# Minibinder design against an ISXO2-like transposase domain

The target was a bacterial ISXO2-like transposase domain-containing protein.

Target sequence: MLSNKFTINDFNKKYPDDDACIAEIFNKKFGSLKECPECKKPFKYYKVNNRKCYACQFCANQIYPLANTIFHKSDTPIRLWFYAIFLFSASKNGVSAKELERQLGVTYKTAWRIAKQIRMLFEENGKQLDNTAEADETYIGGKKRGGKRGRGAENKTPVIGIVERQGSVIAQVTQHTKSSVIKPFIKNHLKIGANLMTDEYKSYGTMTEYNHQKVNHGARQWVNGLAYTNTIEGFWSQLKRSIDGTYHAVSPKYLQQYVNEFAWRYNNRFYKSVFHFLVANI

Starting binder: MKSFIKVLSEIADKDSENAYKAEKFMYDLDEAADDASDDGDDGLDNMSDEEELKFVAKLLKKLKDKKVVKDILSLVAKYYPDEYDELIKYMQ

Predicted structure:
Amino acid sequence: MLSNKFTINDFNKKYPDDDACIAEIFNKKFGSLKECPECKKPFKYYKVNNRKCYACQFCANQIYPLANTIFHKSDTPIRLWFYAIFLFSASKNGVSAKELERQLGVTYKTAWRIAKQIRMLFEENGKQLDNTAEADETYIGGKKRGGKRGRGAENKTPVIGIVERQGSVIAQVTQHTKSSVIKPFIKNHLKIGANLMTDEYKSYGTMTEYNHQKVNHGARQWVNGLAYTNTIEGFWSQLKRSIDGTYHAVSPKYLQQYVNEFAWRYNNRFYKSVFHFLVANI
Amino acid sequence: MKSFIKVLSEIADKDSENAYKAEKFMYDLDEAADDASDDGDDGLDNMSDEEELKFVAKLLKKLKDKKVVKDILSLVAKYYPDEYDELIKYMQ
């Protein structure tokens, strides 16, 4: 775990040039190796001058740390990419392509592509929740007048989610919110036997695999029990504000990348600095 | 001349009802350029603005989904008639 705070001064000291950035990636991906993968002698690799690779001191096998990373198809200096990741790590609400264009001094096309690639770092796989969780859905988009009228208006895009109280959220863009979609989603992401809370006005049905309680959405829950859904509702509010404030209408295919970003920000909300967590996901 | 990615982004800002069409095409364009590039090429990022527009013209000519073609051409014509005229020239 890195320090609680990682400032721009710390960034500038640690990453003075591209080689420092490439070394960070090399060490994260290959630093635990005991042997060269080619010759099997002790792992002793050196940086090749003027190239983005390391070579084995014994057999000259080359490792390109940036291969198969978000940096593919880019000639933008790696330090600028690291600075963009730093900006994303410091932001509560994401970073627009216009902001990156201004901060990095690159073209808008390059800034847009950098932002798109960095959003891949927010993906979390294999997460399973337990204990006490809330499940719900929300709808994103369709904000303009023309999109909201009832005469064949475009539908908002549904997002389903489940949050473990004092824990993590998982959220997924979907085509509809019928039980045929949401029940498998809950089963895939919540351990059997957990406490499951849902809004009584939403039709999930009863899921007997869980200690399933339905709550009155419009009333405070004074009960000594655990039946409320305020946690998932708080996440939805944050998600909607962030998308509206920083990002605009996007296709459902790419909406998942933004949902992943804000789920990740929620899951890491108690850390003061998460820059190195993002770099580790490269 | 502006990058076509910038044109699409500005259309999305100006036309909120149709923004999703422009933004989706931005991503599809980047994927198509990436798929069309050889190993070691930088795809869309290294294209000049003129090369990018020529690539967009080729992509639009090949697309089977003619609704997407019509939607993009209509939006570009509405907000960026000079770029529309250049795009049409390359599609001929």

All structures and outcomes here were computed, and none has been tested experimentally.

## Round 1: D28M

Asp28, in the binder's second helix, only grazed target Tyr254. D28M was predicted to reduce target engagement sharply relative to the starting design, which remained the template (the best design so far). No reliable pose emerged. So faint a contact does not explain the drop, though losing an acid near a basic surface may have mattered.

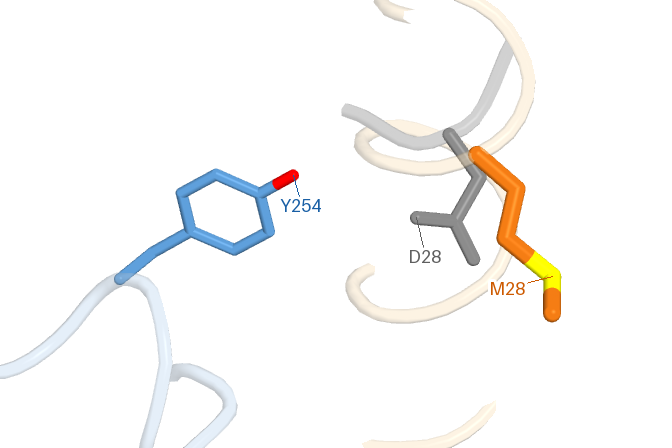
D28M overlaid on the earlier pose near target Tyr254, with the old side chain gray, the new one orange and target residues blue. Throughout, dashed lines are the polar contacts of just the one model drawn; the text counts only contacts that most of the models share.

## Round 2: Y27I

Binder Tyr27, also in helix 2, packed against target Trp112, Lys116 and Tyr254 and hydrogen-bonded to Tyr258. Y27I was predicted to give a much worse binder, and the complex could not be modelled confidently. Isoleucine probably could not replace the ring's broad surface, and it has no hydroxyl.

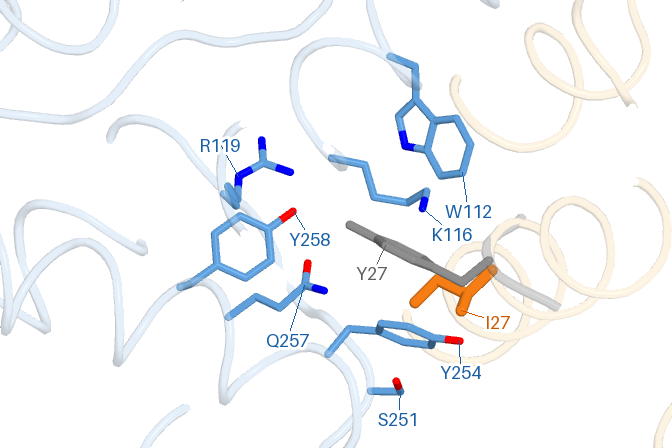
Y27I overlaid on the earlier pose, with target residues including Trp112, Lys116, Tyr254 and Tyr258.

## Round 3: S16A and E23R

Binder loop residue Ser16 rested on target Lys144, while Glu23 in helix 2 brushed Ala249 and Val250. Relative to the template, the pair greatly weakened the predicted association, leaving no dependable pose. Arginine may suit a basic target poorly, but the two edits could not be separated.

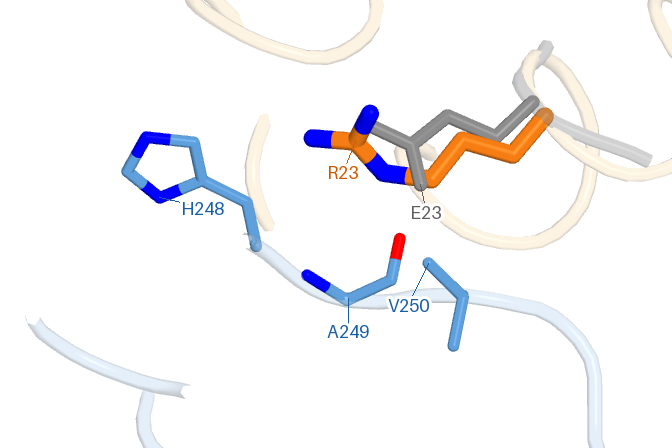
E23R overlaid on the earlier pose beside target His248, Ala249 and Val250.

## Round 4: D34N

Asp34 in binder helix 2 packed against target Lys73. The computed outcome of D34N was negative for binding. The pose shifted, and Asn34 made only slight contact with target Arg113. Binder Asp45 gained a salt bridge to Arg113, but Ser37 lost its hydrogen bond to Lys73. The negative charge probably helped position the binder between these basic residues.

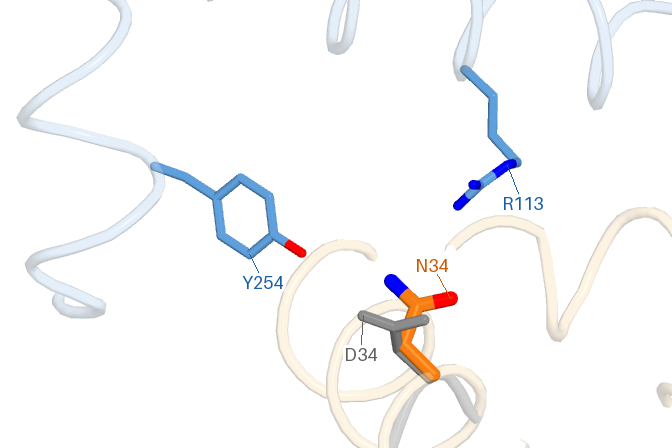
D34N near target Arg113 and Tyr254, with the old binder overlaid on the new pose.

## Round 5: E23H

Binder Glu23 lay at the edge of the target loop holding Ala249 and Val250, hardly touching either. E23H improved predicted engagement and became the template. His23 packed against Val250, although binder Ser16 lost its packing on target Lys144. A largely neutral ring likely suited this nonpolar patch better than a carboxylate.

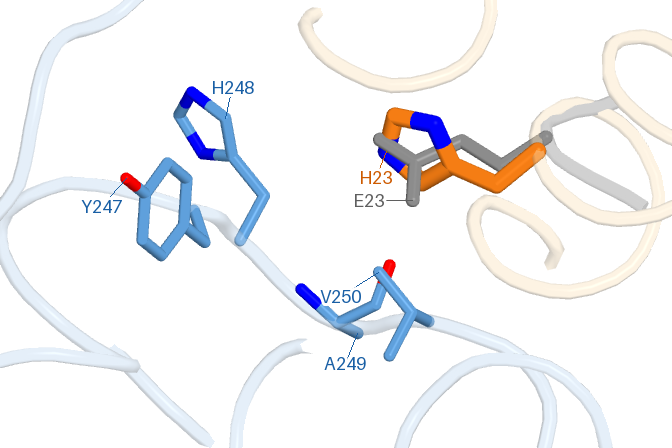
E23H beside target Tyr247, His248, Ala249 and Val250.

## Round 6: A19V

Ala19 in binder helix 2 sat just within reach of target Ala249. The valine variant was expected to bind much worse than the template. Val19 did pack against Ala249, but binder Tyr27 exchanged its hydrogen bond to target Tyr258 for one to Gln257. Binder Ile5 and Lys24 also lost packing on target Tyr108 and Ser251, respectively. The branched side chain may have nudged the helix out of place.

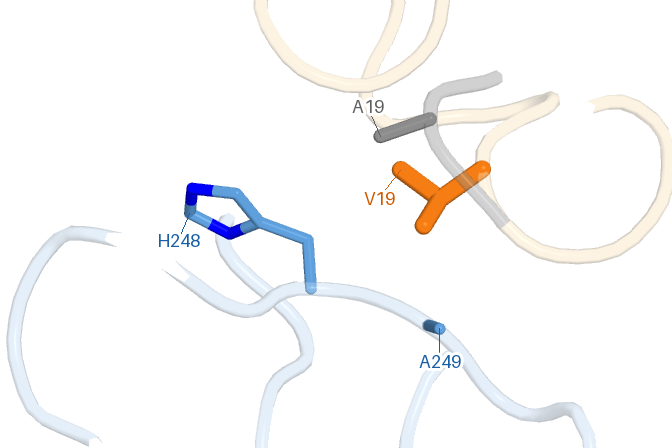
A19V beside target His248 and Ala249.

## Round 7: M26L

Met26 in binder helix 2 lay against target Trp112. M26L weakened the modelled association severely, and no trustworthy pose was found. Flexible, unbranched methionine may fit against the indole ring in a way that leucine cannot.

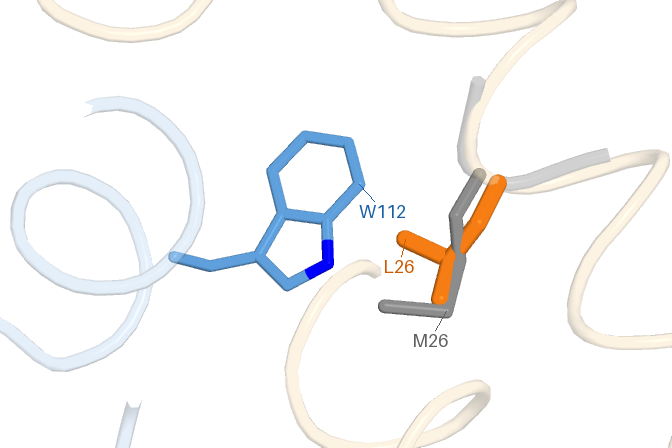
M26L next to target Trp112.

## Round 8: S9A and D45E

Ser9 in binder helix 1 packed against and hydrogen-bonded to target Tyr108, and loop residue Asp45 did the same with target Thr110. The computed outcome was positive for binding, and both edits entered the template.

Ala9 kept the packing without the hydrogen bond. Glu45 packed on target Ser74 and Thr110 and formed a salt bridge with Arg113. It also hydrogen-bonded to Ser74, Thr76 and the backbone of Asp75 and Thr76. The extra methylene plausibly brought the carboxylate within reach of this loop, though neither edit was tested alone.

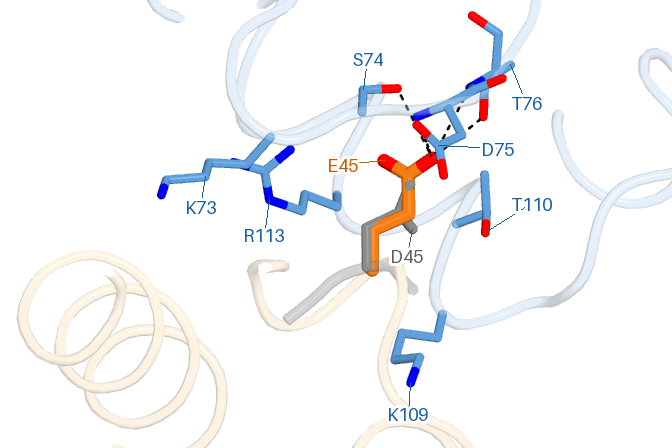
D45E with the target loop from Lys73 to Thr76, plus Lys109, Thr110 and Arg113.

## Round 9: G43D

Gly43, in the same binder loop, scarcely touched target Lys73. Predicted engagement fell with G43D. Asp43 packed on Lys73 and binder Asp34 gained a salt bridge to it. However, binder Asp38 and Glu45 lost hydrogen bonds to the backbone of Asp75 (from Glu45) and to Lys73 (a backbone bond, from Asp38). Glycine may have allowed a loop shape that aspartate disfavored.

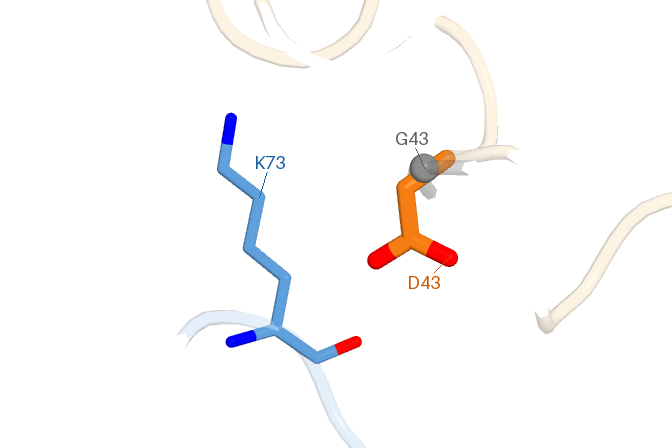
G43D beside target Lys73.

## Round 10: D38A and M47A

Binder loop residues Asp38 and Met47 made backbone hydrogen bonds with target Lys73 and Lys109, respectively. The double edit was predicted to be a worse binder. Ala47 kept its bond, but Ala38 barely reached Lys73, and binder Glu45 lost its bonds to the backbone of target Asp75 and Thr76. Either original side chain may have been supporting the loop's shape.

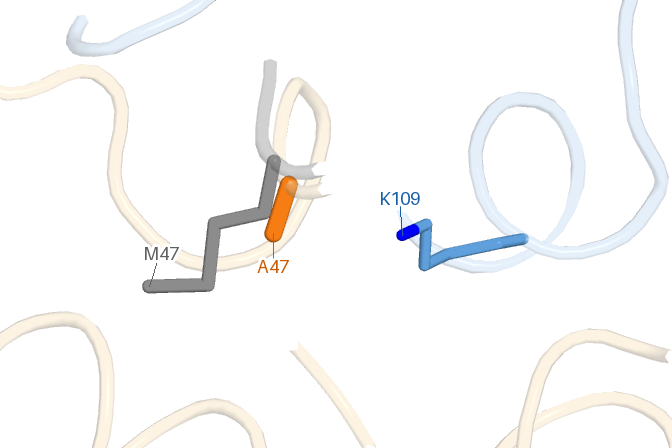
M47A beside target Lys109.

## Round 11: S16T and E17G

In the binder loop before helix 2, Ser16 now only skimmed target Lys144, while Glu17 packed against it. The pair left the predicted association about the same and was not carried forward. Thr16 brushed target His248, Gly17 made no steady contact, and binder Lys24 lost its packing on target Ser251. The Lys144 contact therefore seemed to contribute little.

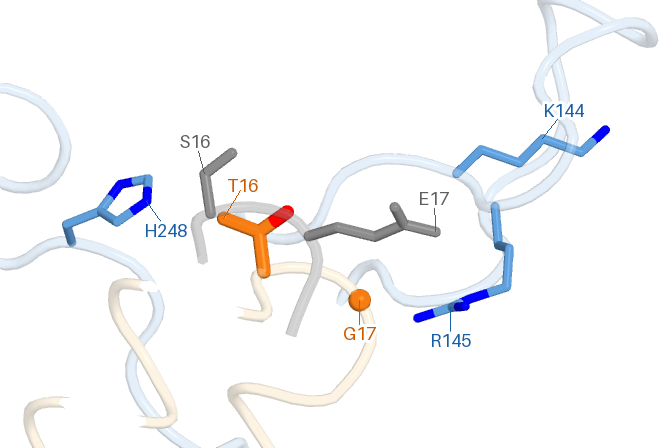
S16T and E17G near target Lys144, Arg145 and His248.

## Round 12: E45Q

Binder Glu45 held the target loop from Ser74 to Thr76, packed on Thr110 and paired with Arg113. The computed outcome of E45Q was strongly negative for binding. Gln45 still packed on Ser74 and touched Arg113, but its hydrogen bonding was reduced to the backbone of Lys73. Binder Asp38 also lost its bond to Lys73. Glutamine matches glutamate in length, so the charge and hydrogen-bond acceptance of the carboxylate were probably what counted.

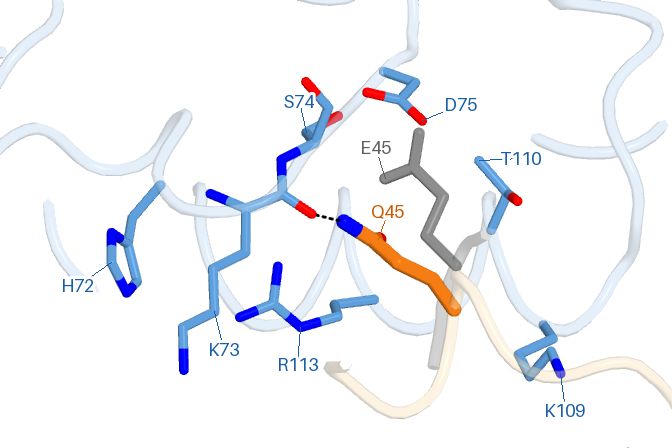
E45Q with target residues including Lys73, Ser74, Asp75 and Arg113.

## Round 13: M26L

The leucine edit was repeated on the current template, where binder Met26 still packed on target Trp112. Predicted engagement again fell steeply. This time Leu26 was modelled against Trp112, and binder Ala19 and His23 gained packing on target His248 and Ala249. Binder Glu45, however, lost its links to Arg113 and the Asp75 backbone. Leucine's shape may have altered how the whole binder sat.

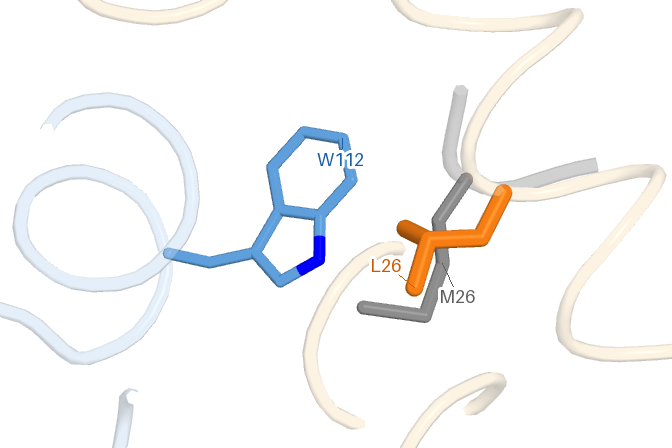
M26L beside target Trp112.

## Round 14: E45N and N46Y

Binder Glu45 carried the hydrogen-bond network around target Ser74 and Thr76, and its neighbor Asn46 packed against and hydrogen-bonded to target Asp75. The variant was expected to be a far worse binder. Asn45 only grazed target Lys109, Thr110 and Arg113, and Tyr46 found no stable partner. A new salt bridge from binder Asp42 to Arg113 did not compensate. Losing the carboxylate probably hurt, as in round 12, but the tyrosine may also have contributed.

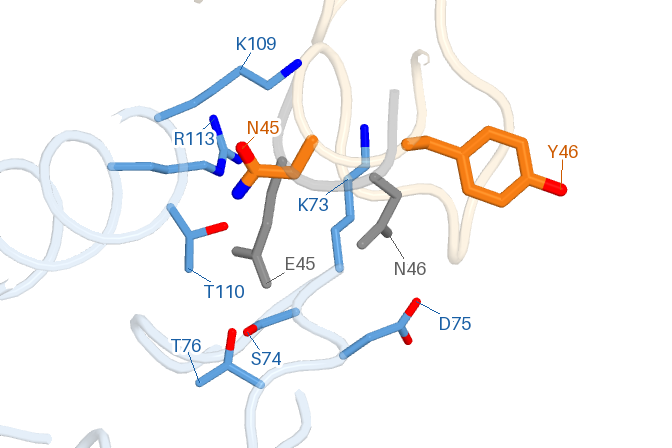
E45N and N46Y with the target loop from Lys73 to Thr76, plus Lys109, Thr110 and Arg113.

## Round 15: K24N

Lys24 in binder helix 2 packed against target Ser251. Relative to the template, K24N strengthened the predicted association and was kept. Asn24 retained the packing and added a hydrogen bond to Ser251. Binder Asp28 gained a backbone hydrogen bond with target Tyr254, while Glu45 lost its salt bridge to Arg113. A short amide likely matched the serine better, and removing a positive charge near target Lys253 may have helped.

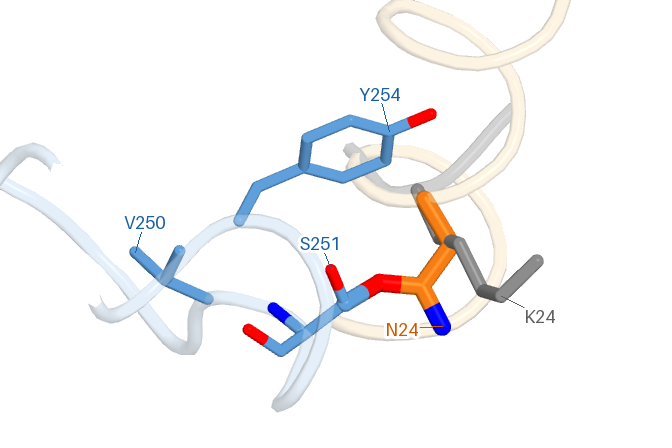
K24N beside target Val250, Ser251 and Tyr254.

## Final design

The round 15 variant was the best overall. It carried S9A, E23H, K24N and D45E, had a confidently modelled interface and was predicted to bind far better than the starting design.

Final sequence: MKSFIKVLAEIADKDSENAYKAHNFMYDLDEAADDASDDGDDGLENMSDEEELKFVAKLLKKLKDKKVVKDILSLVAKYYPDEYDELIKYMQ

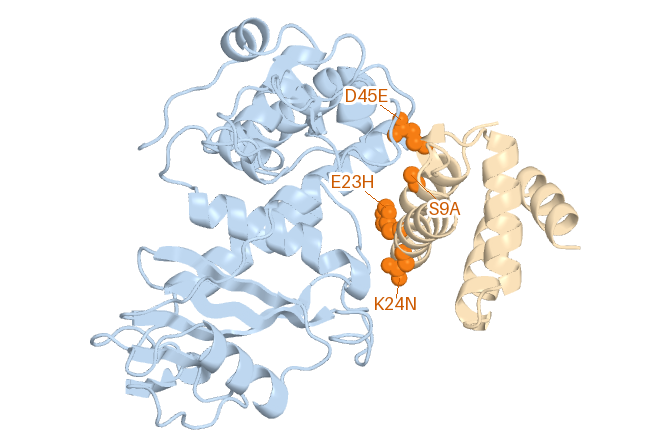
The final complex, with the target pale blue, the binder pale orange and side chains that differ from the start as orange spheres.

## What the target wants

The predictions favored a binder that covers target Trp112 with Ile5, Met26 and Tyr27, the tyrosine also reaching Lys116, Tyr254 and Tyr258. Around this core they favored acids: binder Asp28, Asp30 and Asp34 ended in salt bridges with target Lys253, Lys116 and Arg113, and Glu52 with Lys109. At binder position 45 they favored glutamate, apparently more for its hydrogen bonds to the target's Ser74 to Thr76 loop than for the salt bridge that the final design lacked. Along target Ala249 to Ser251, they favored histidine at binder position 23 and asparagine at 24.

They disfavored removing the charge at binder positions 28, 34 or 45, putting branched aliphatic residues at 19, 26 or 27, and disturbing the loop with G43D or D38A plus M47A. Added local contacts did not improve predicted binding when they came at the cost of established ones elsewhere.